Tuning a minibinder against a bacterial Aha1-like domain

The target was the Activator of Hsp90 ATPase homologue 1/2-like C-terminal domain-containing protein from Gammaproteobacteria.

Target sequence: MNNISHRIGIKADISRVFHALTTNQGLSQWWTRHTIGDASQGSILTFNFPDHGPSFKVVELIANKRVHWQHHGDMPEQWQGTSVIFELTQDEQQTWLHFYHKNWQQRCSFMSHCSMKWAIFMLSLKQFIETGCGRPFPDDIQIDHND

Starting binder: MNAKEAFKELERYAKERIRRYERGELKSYELLYDFNEEVMERYKRIKEKLEREGREDAKEIAREIDEGMREIAQGIWKLMRLWREKHGEKPVYH

A model of the two together, with the target as the first chain:
Amino acid sequence: MNNISHRIGIKADISRVFHALTTNQGLSQWWTRHTIGDASQGSILTFNFPDHGPSFKVVELIANKRVHWQHHGDMPEQWQGTSVIFELTQDEQQTWLHFYHKNWQQRCSFMSHCSMKWAIFMLSLKQFIETGCGRPFPDDIQIDHND
Amino acid sequence: MNAKEAFKELERYAKERIRRYERGELKSYELLYDFNEEVMERYKRIKEKLEREGREDAKEIAREIDEGMREIAQGIWKLMRLWREKHGEKPVYH
């Protein structure tokens, strides 16, 4: 049971949230400016930060409901075997996004670091959708001062 | 020049910059700057050009371009990992 999870409300139609998660252009606006690849099912996404970055295979898209990325490649080692999942629901006031980064082999300080960074990027996504301007890398909020 | 041809030009450019780095003619920050500013921007324009061309085979061409771009990125990242290991530096996670 080694999962990161977050829940956030976004004041927008569910289709706008789904679009921001499933297009290269959208991903580039909230996570990193430098996104390589196509966000369609079966494609591989690669995210640049700026001298390394993870890749994912997009294994399942269910329109306006679910996005499932499986970690692809060898880095970071701690992400091997993990999946990133976005689940969307909508009520009368907002779209709810339930975020998961599942199947970590063990809890570790890097997992804690990633939990904070995921929360920051979920807020970046919210800001992008609600205002038109996200905080993708390199404009994201820093959580430490490591050089 | 169509998108496929433009990407082959970009690929040649990126590979030559990597070779210059390997020969010691570029520093690590120069290679990274070129990749993140020049190469990535040209990649984005090439993808936009492909969309505008309206080709029946656009999806397959896009897949080839994306794979080539991913290979370039992974090659540069491997070199940066080796550089960090040589200089005793830790990766910076974002």

None of these binders was made or tested, so every structure and outcome is computed rather than measured.

The first candidate carried R70V/W77R/M80P/P91V, and the model expected much weaker binding than from the starting design. No reliable pose emerged. The binder's W77 had lain against the target's T46, N48 and D51 through G53, and its M80 against D51. Arginine probably replaced that broad ring poorly, and proline may have disrupted the third helix.

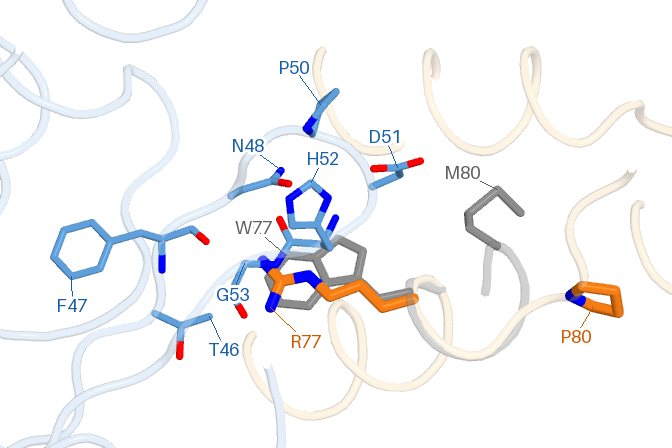
W77R/M80P on the earlier pose near the target's T46, N48 and D51, with old side chains gray, new ones orange and target residues blue. In every panel, a dashed line is a polar contact in that particular model; some don't hold up in repeat predictions, and the text doesn't count them.

The next candidate, K4R/P91V, was predicted to rank below the starting design. Position 4 made no lasting contact either way, and V91 only grazed the target's H52. The binder's W77 gained the target's M75 but lost T46 and N48, while its N36 lost a hydrogen bond to the target's P50 backbone. Removing the tail's rigid proline may have unsettled these contacts.

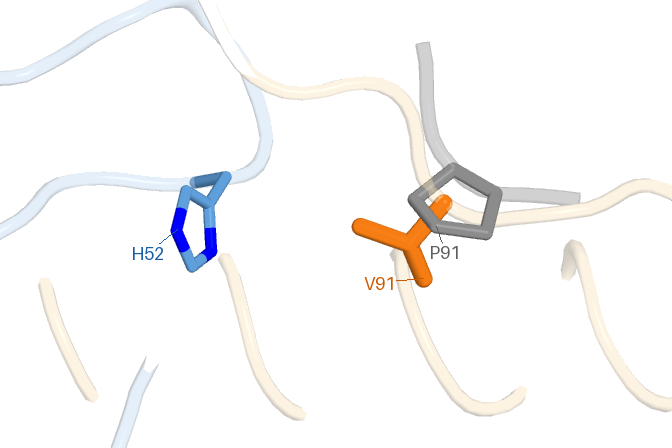
P91V beside the target's H52.

The E37M/K44R/K47Y/V92P change hurt predicted binding badly. The binder could no longer be placed with confidence. Its K44 had hydrogen-bonded to the target's R33 backbone, and the backbone of its V92 to the target's H52. Proline lacks an amide hydrogen and restricts the chain, so it may have spoiled the latter bond.

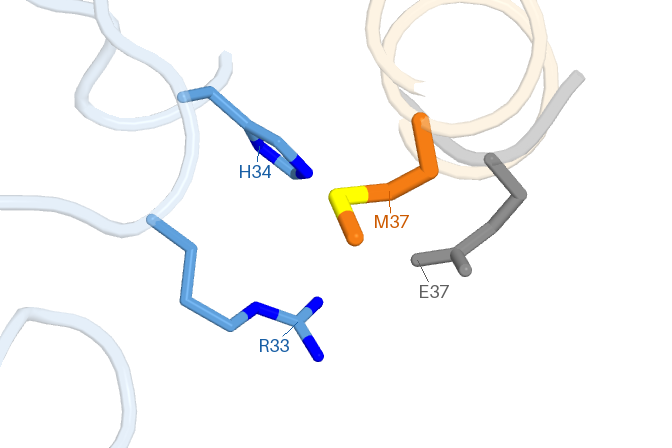
E37M on the earlier pose, near the target's R33 and H34.

Predicted affinity following M40L/R70L turned out higher. On the binder's second helix, L40 kept methionine's contacts with the target's H34 and I36 and added N48. On the third, L70 gave up arginine's packing and hydrogen bond at the target's I44 but stayed against T46. The binder's E41 also gained a hydrogen bond to the target's H34. Compact, nonpolar leucines plausibly fitted this strand surface better than long, flexible side chains, though neither edit was tried alone. Both were carried forward in what became the best design so far.

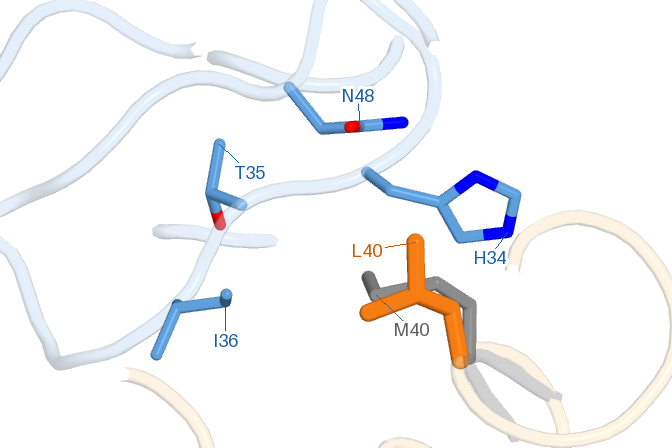
M40L with the target's H34, T35, I36 and N48.

Swapping in A6E/P91V left a weaker predicted binder than the best design so far. Position 6, on the first helix, stayed off the target, while V91 now rested against the target's H52. The contacts did not explain the loss, but P91V had again accompanied a decline, suggesting that the tail preferred proline.

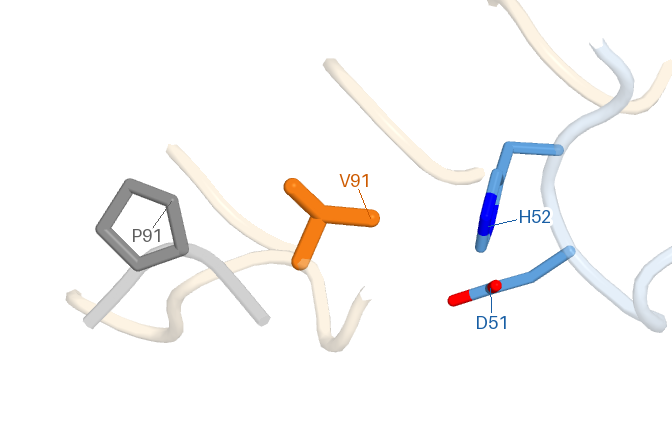
P91V near the target's D51 and H52.

Given L32V/Y43F, the model expected sharply diminished binding. It found no dependable pose. The binder's L32 had touched the target's D51, and its Y43 had packed against I36 while hydrogen-bonding to the G37 backbone. Phenylalanine keeps the ring but drops the hydroxyl, so that bond was a likely casualty, and the shorter valine may have fallen out of reach.

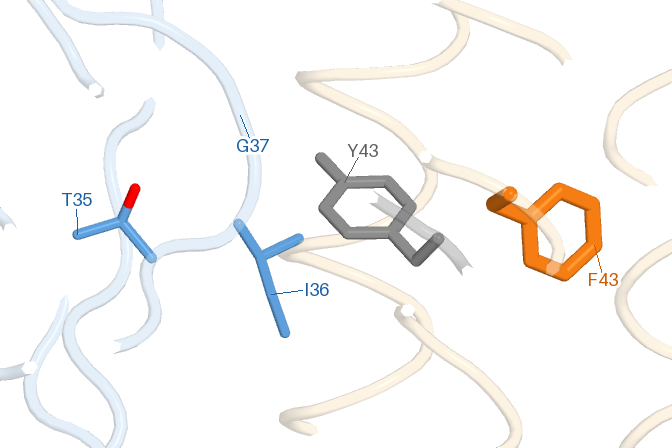
Y43F on the earlier pose, by the target's T35, I36 and G37.

The candidate with L32M/N36G/E41L/M80S was modelled far below the best design so far. The binder's N36 had hydrogen-bonded to the target's N48 and P50 backbone, whereas glycine merely brushed H34. L41 lost the bond to the target's H34, and L40 slipped off N48. M32 and S80 still met the target's D51, serine adding a hydrogen bond, and the binder's K44 gained bonds to the target's S28 and R33. These gains apparently could not offset the losses along the second helix.

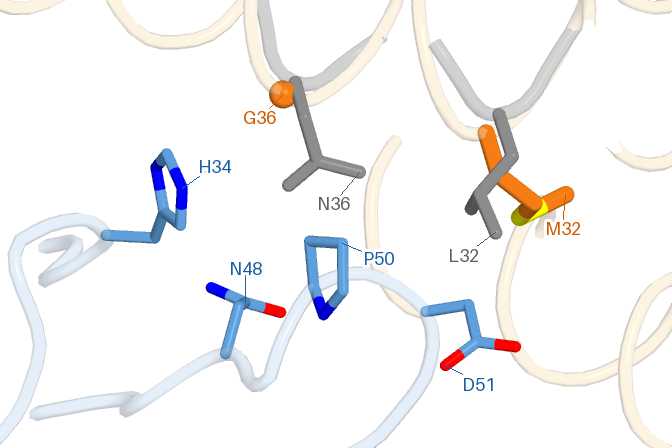
N36G/L32M with the target's H34, N48, P50 and D51.

The L40D/E41H/M69L/H94F change was predicted to be very damaging. No convincing complex formed. The binder's L40 and M69 had both leaned on the target's I36, and burying an aspartate against that nonpolar side chain was probably costly. The edits also replaced E41, which had bonded to the target's H34, and the lightly engaged terminal histidine.

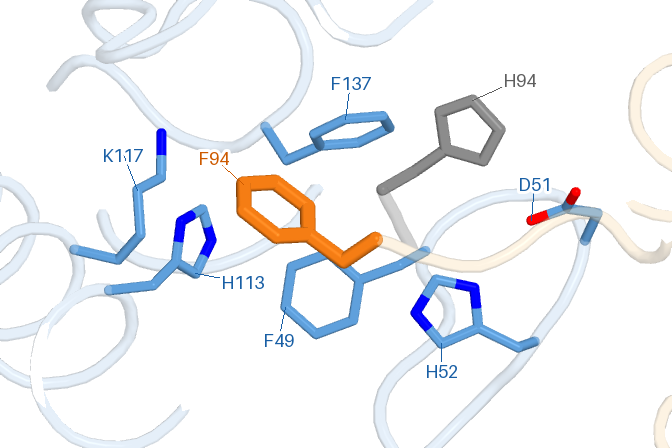
H94F on the earlier pose, near the target's F49, H52 and F137.

Computed affinity following L32K/L40V/E41M/L70I came out lower. K32 formed a salt bridge with the target's D51, but the smaller V40 no longer reached N48, M41 could not keep the bond to H34, and I70 touched I44 instead of T46. The binder's N36 shifted from the target's P50 toward H34, and its W77 lost a bond to the P50 backbone. An attractive charge pair seemingly did not compensate for the altered fit.

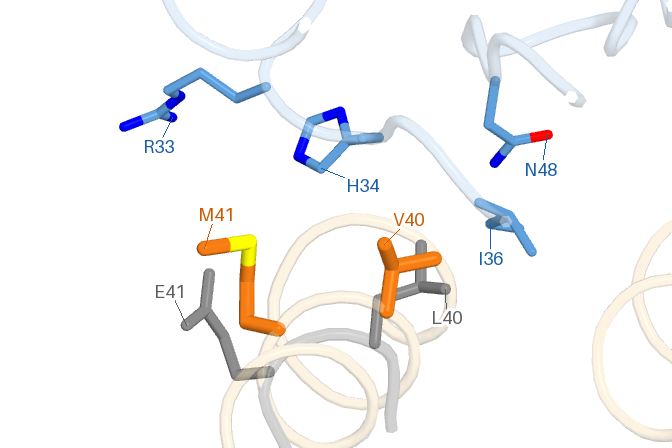
L40V/E41M with the target's R33, H34, I36 and N48.

Swapping in M80F/H94F gave a much weaker binder in the prediction. Its placement became uncertain. The binder's M80 had rested on the target's D51, where a rigid ring may have been too bulky. H94 had only skimmed the target's F49, H52 and F137, and those aromatic neighbours did not suffice to make this phenylalanine pair work.

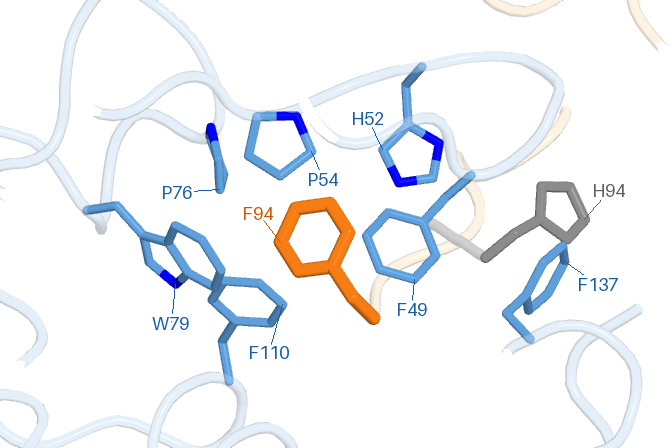
H94F on the earlier pose, with the target's F49, H52, F110 and F137.

Given Y43W/W77N, the model anticipated a steep fall in binding. It settled on no trustworthy pose. Asparagine was probably too small to cover the target's surface from T46 to G53 as the binder's W77 had. At position 43, tryptophan brought extra bulk beside the target's I36 and no hydroxyl for G37.

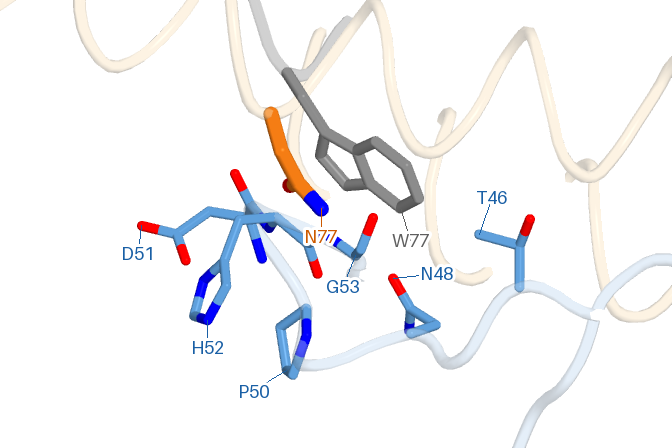
W77N on the earlier pose, facing the target's T46, N48 and P50 through G53.

The prediction for Y43H/K47L/L70R/Y93F fell far short of the best design so far. The binder adopted a different pose, with H43, L47 and R70 all out of steady contact. F93 kept the target's F110 but traded P76 for W79 and C114. Arginine at 70 had been compatible with the starting pose, so losing the tyrosine's hold on the target's I36 and G37 was a likelier cause.

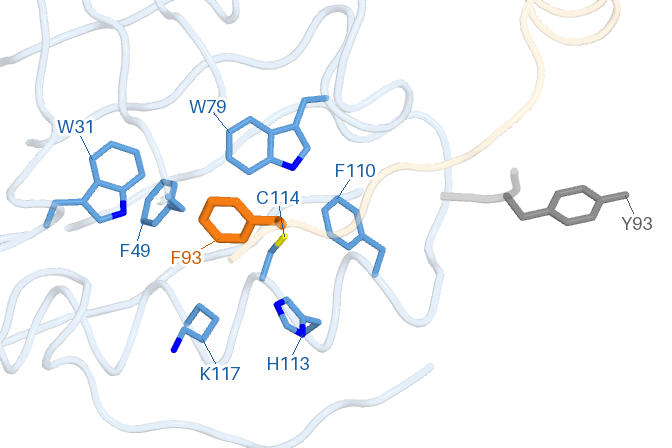
Y93F by the target's W79, F110 and C114, with the old binder laid onto the new pose.

The K15L/E30R/N36W/M69Q change greatly weakened modelled binding. No pose was well supported. The binder's K15 and E30 had been off the interface, so suspicion fell on the other edits. Tryptophan probably crowded the spot where N36 had bonded to the target's N48 and P50, and glutamine put a polar group against the target's I36.

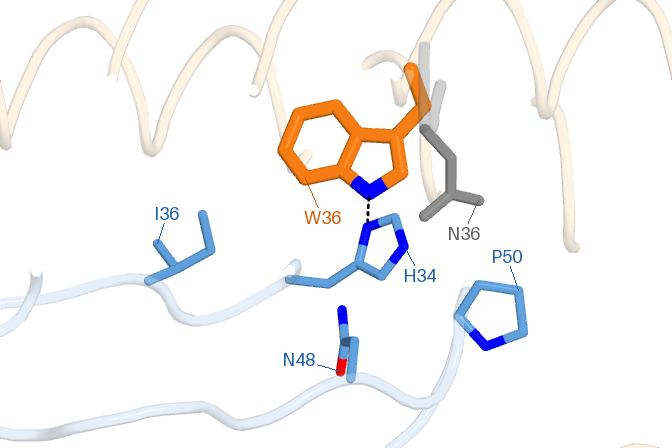
N36W near the target's H34, I36, N48 and P50.

Expected affinity following N36D/R84I was far lower. The model could not dock this candidate convincingly. Aspartate resembles asparagine in shape but cannot donate a hydrogen bond to a backbone carbonyl, such as that of the target's P50. Isoleucine removed the salt bridge from the binder's R84 to the target's D51. Both edits probably made the binder less suited to that acidic loop.

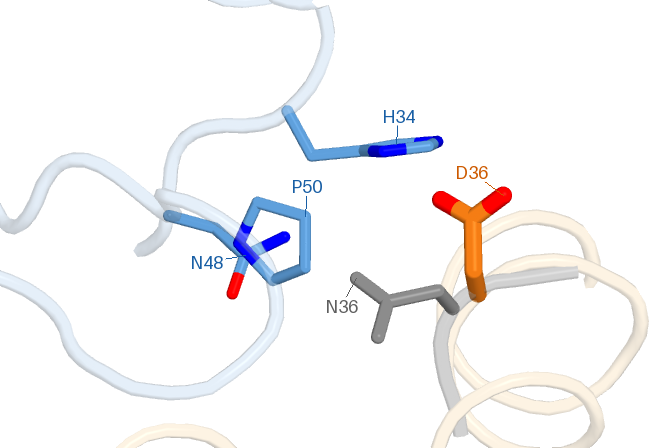
N36D on the earlier pose, beside the target's H34, N48 and P50.

Swapping in L32F/N36T/D66P/L70F left a far poorer predicted binder. Its pose was unresolved. The binder's D66 had touched the target's G37 and sat near the like-charged D38, but any relief from removing that charge was probably outweighed by putting proline in a helix. Threonine also shortened the polar side chain at 36, and both phenylalanines added bulk where leucines had fitted.

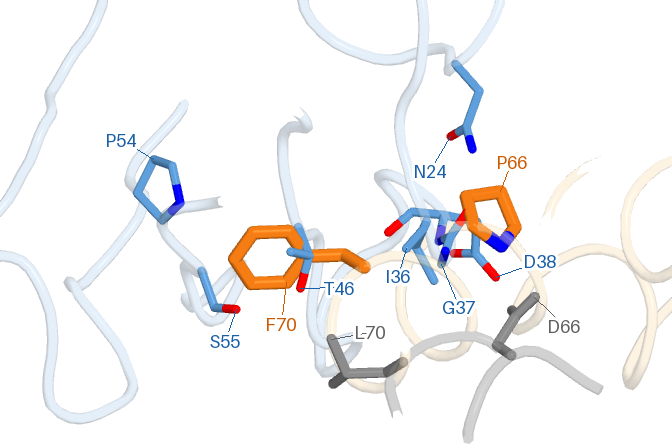
L70F/D66P on the earlier pose, near the target's I36, G37, D38 and T46.

Given F35I/E41L, the model expected greatly reduced binding. No credible pose remained. The binder's F35 had only grazed the target's N48 and P50, though it may have supported the binder's own fold. Leucine could not reproduce E41's hydrogen bond to the target's H34, yet such modest contacts did not fully explain so large a loss.

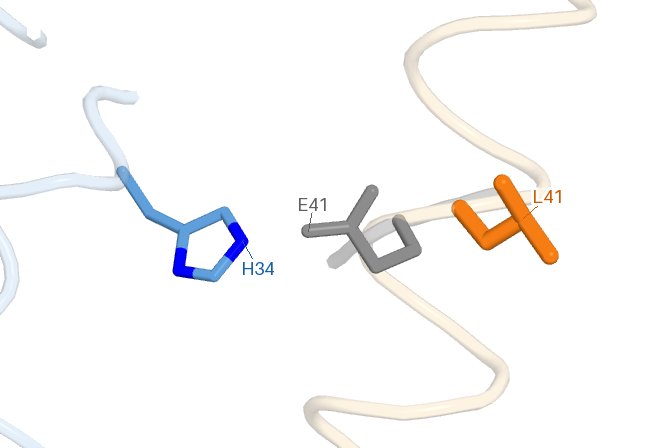
E41L on the earlier pose, next to the target's H34.

The candidate with A6E/R23N/E30R/G75R was predicted to rank above the best design so far. None of these positions held the target before or after. Elsewhere, the binder's Y33 gained the target's P50, E37 bonded to H34, and L70 reached I36, while L32 left D51 and N36 left P50. The benefit was presumably indirect, perhaps because replacing glycine steadied the third helix. All four edits were kept.

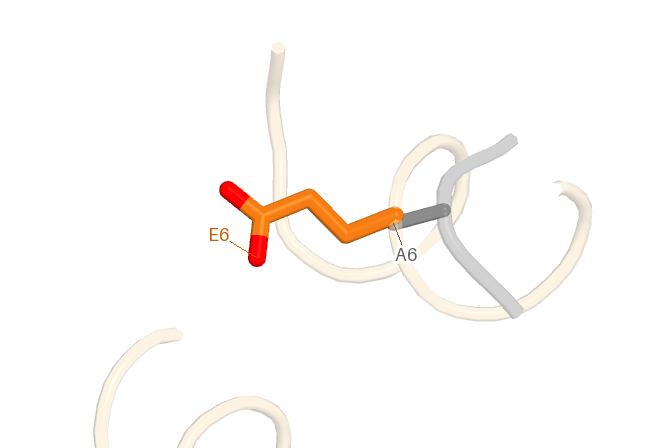
A6E, with no target residue close enough to be drawn.

That candidate was the best overall, combining A6E/R23N/E30R/M40L/R70L/G75R. It had a confidently modelled interface and far better predicted binding than the start.

Final binder: MNAKEEFKELERYAKERIRRYENGELKSYRLLYDFNEEVLERYKRIKEKLEREGREDAKEIAREIDEGMLEIAQRIWKLMRLWREKHGEKPVYH

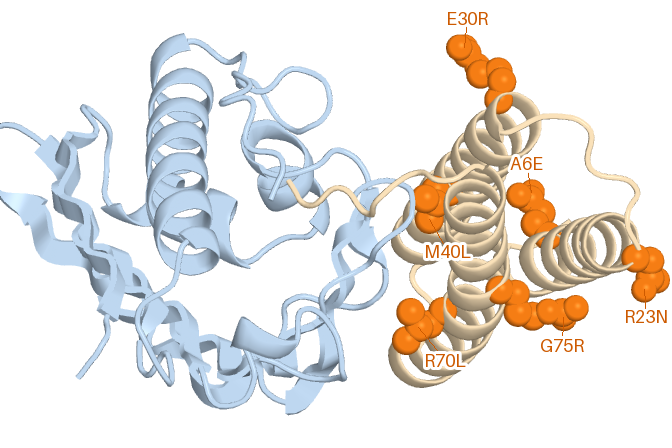
The final complex, with the target pale blue, the binder pale orange and side chains changed from the start as orange spheres.

Because edits always came in groups, individual preferences remained inferences. The predictions favored nonpolar packing around the target's I36, with binder leucines at 40 and 70, methionine at 69, and a tyrosine at 43 that also bonded to the G37 backbone. They favored a broad tryptophan at 77 across the target's T46, N48 and P50 to G53 loop. The polar partners were the binder's N36 for the target's N48, glutamates at 37 and 41 beside H34, and arginines at 81 and 84, alongside M80, around D51. In the tail, they favored keeping P91, with Y93 and H94 against the target's aromatic F110, F49 and F137.

The predictions argued against new prolines in the third helix or tail, a charge at 40, extra bulk at 32, 70 or 80, and replacing N36, E41, Y43 or W77. They also suggested attending to binder positions that never touched the target.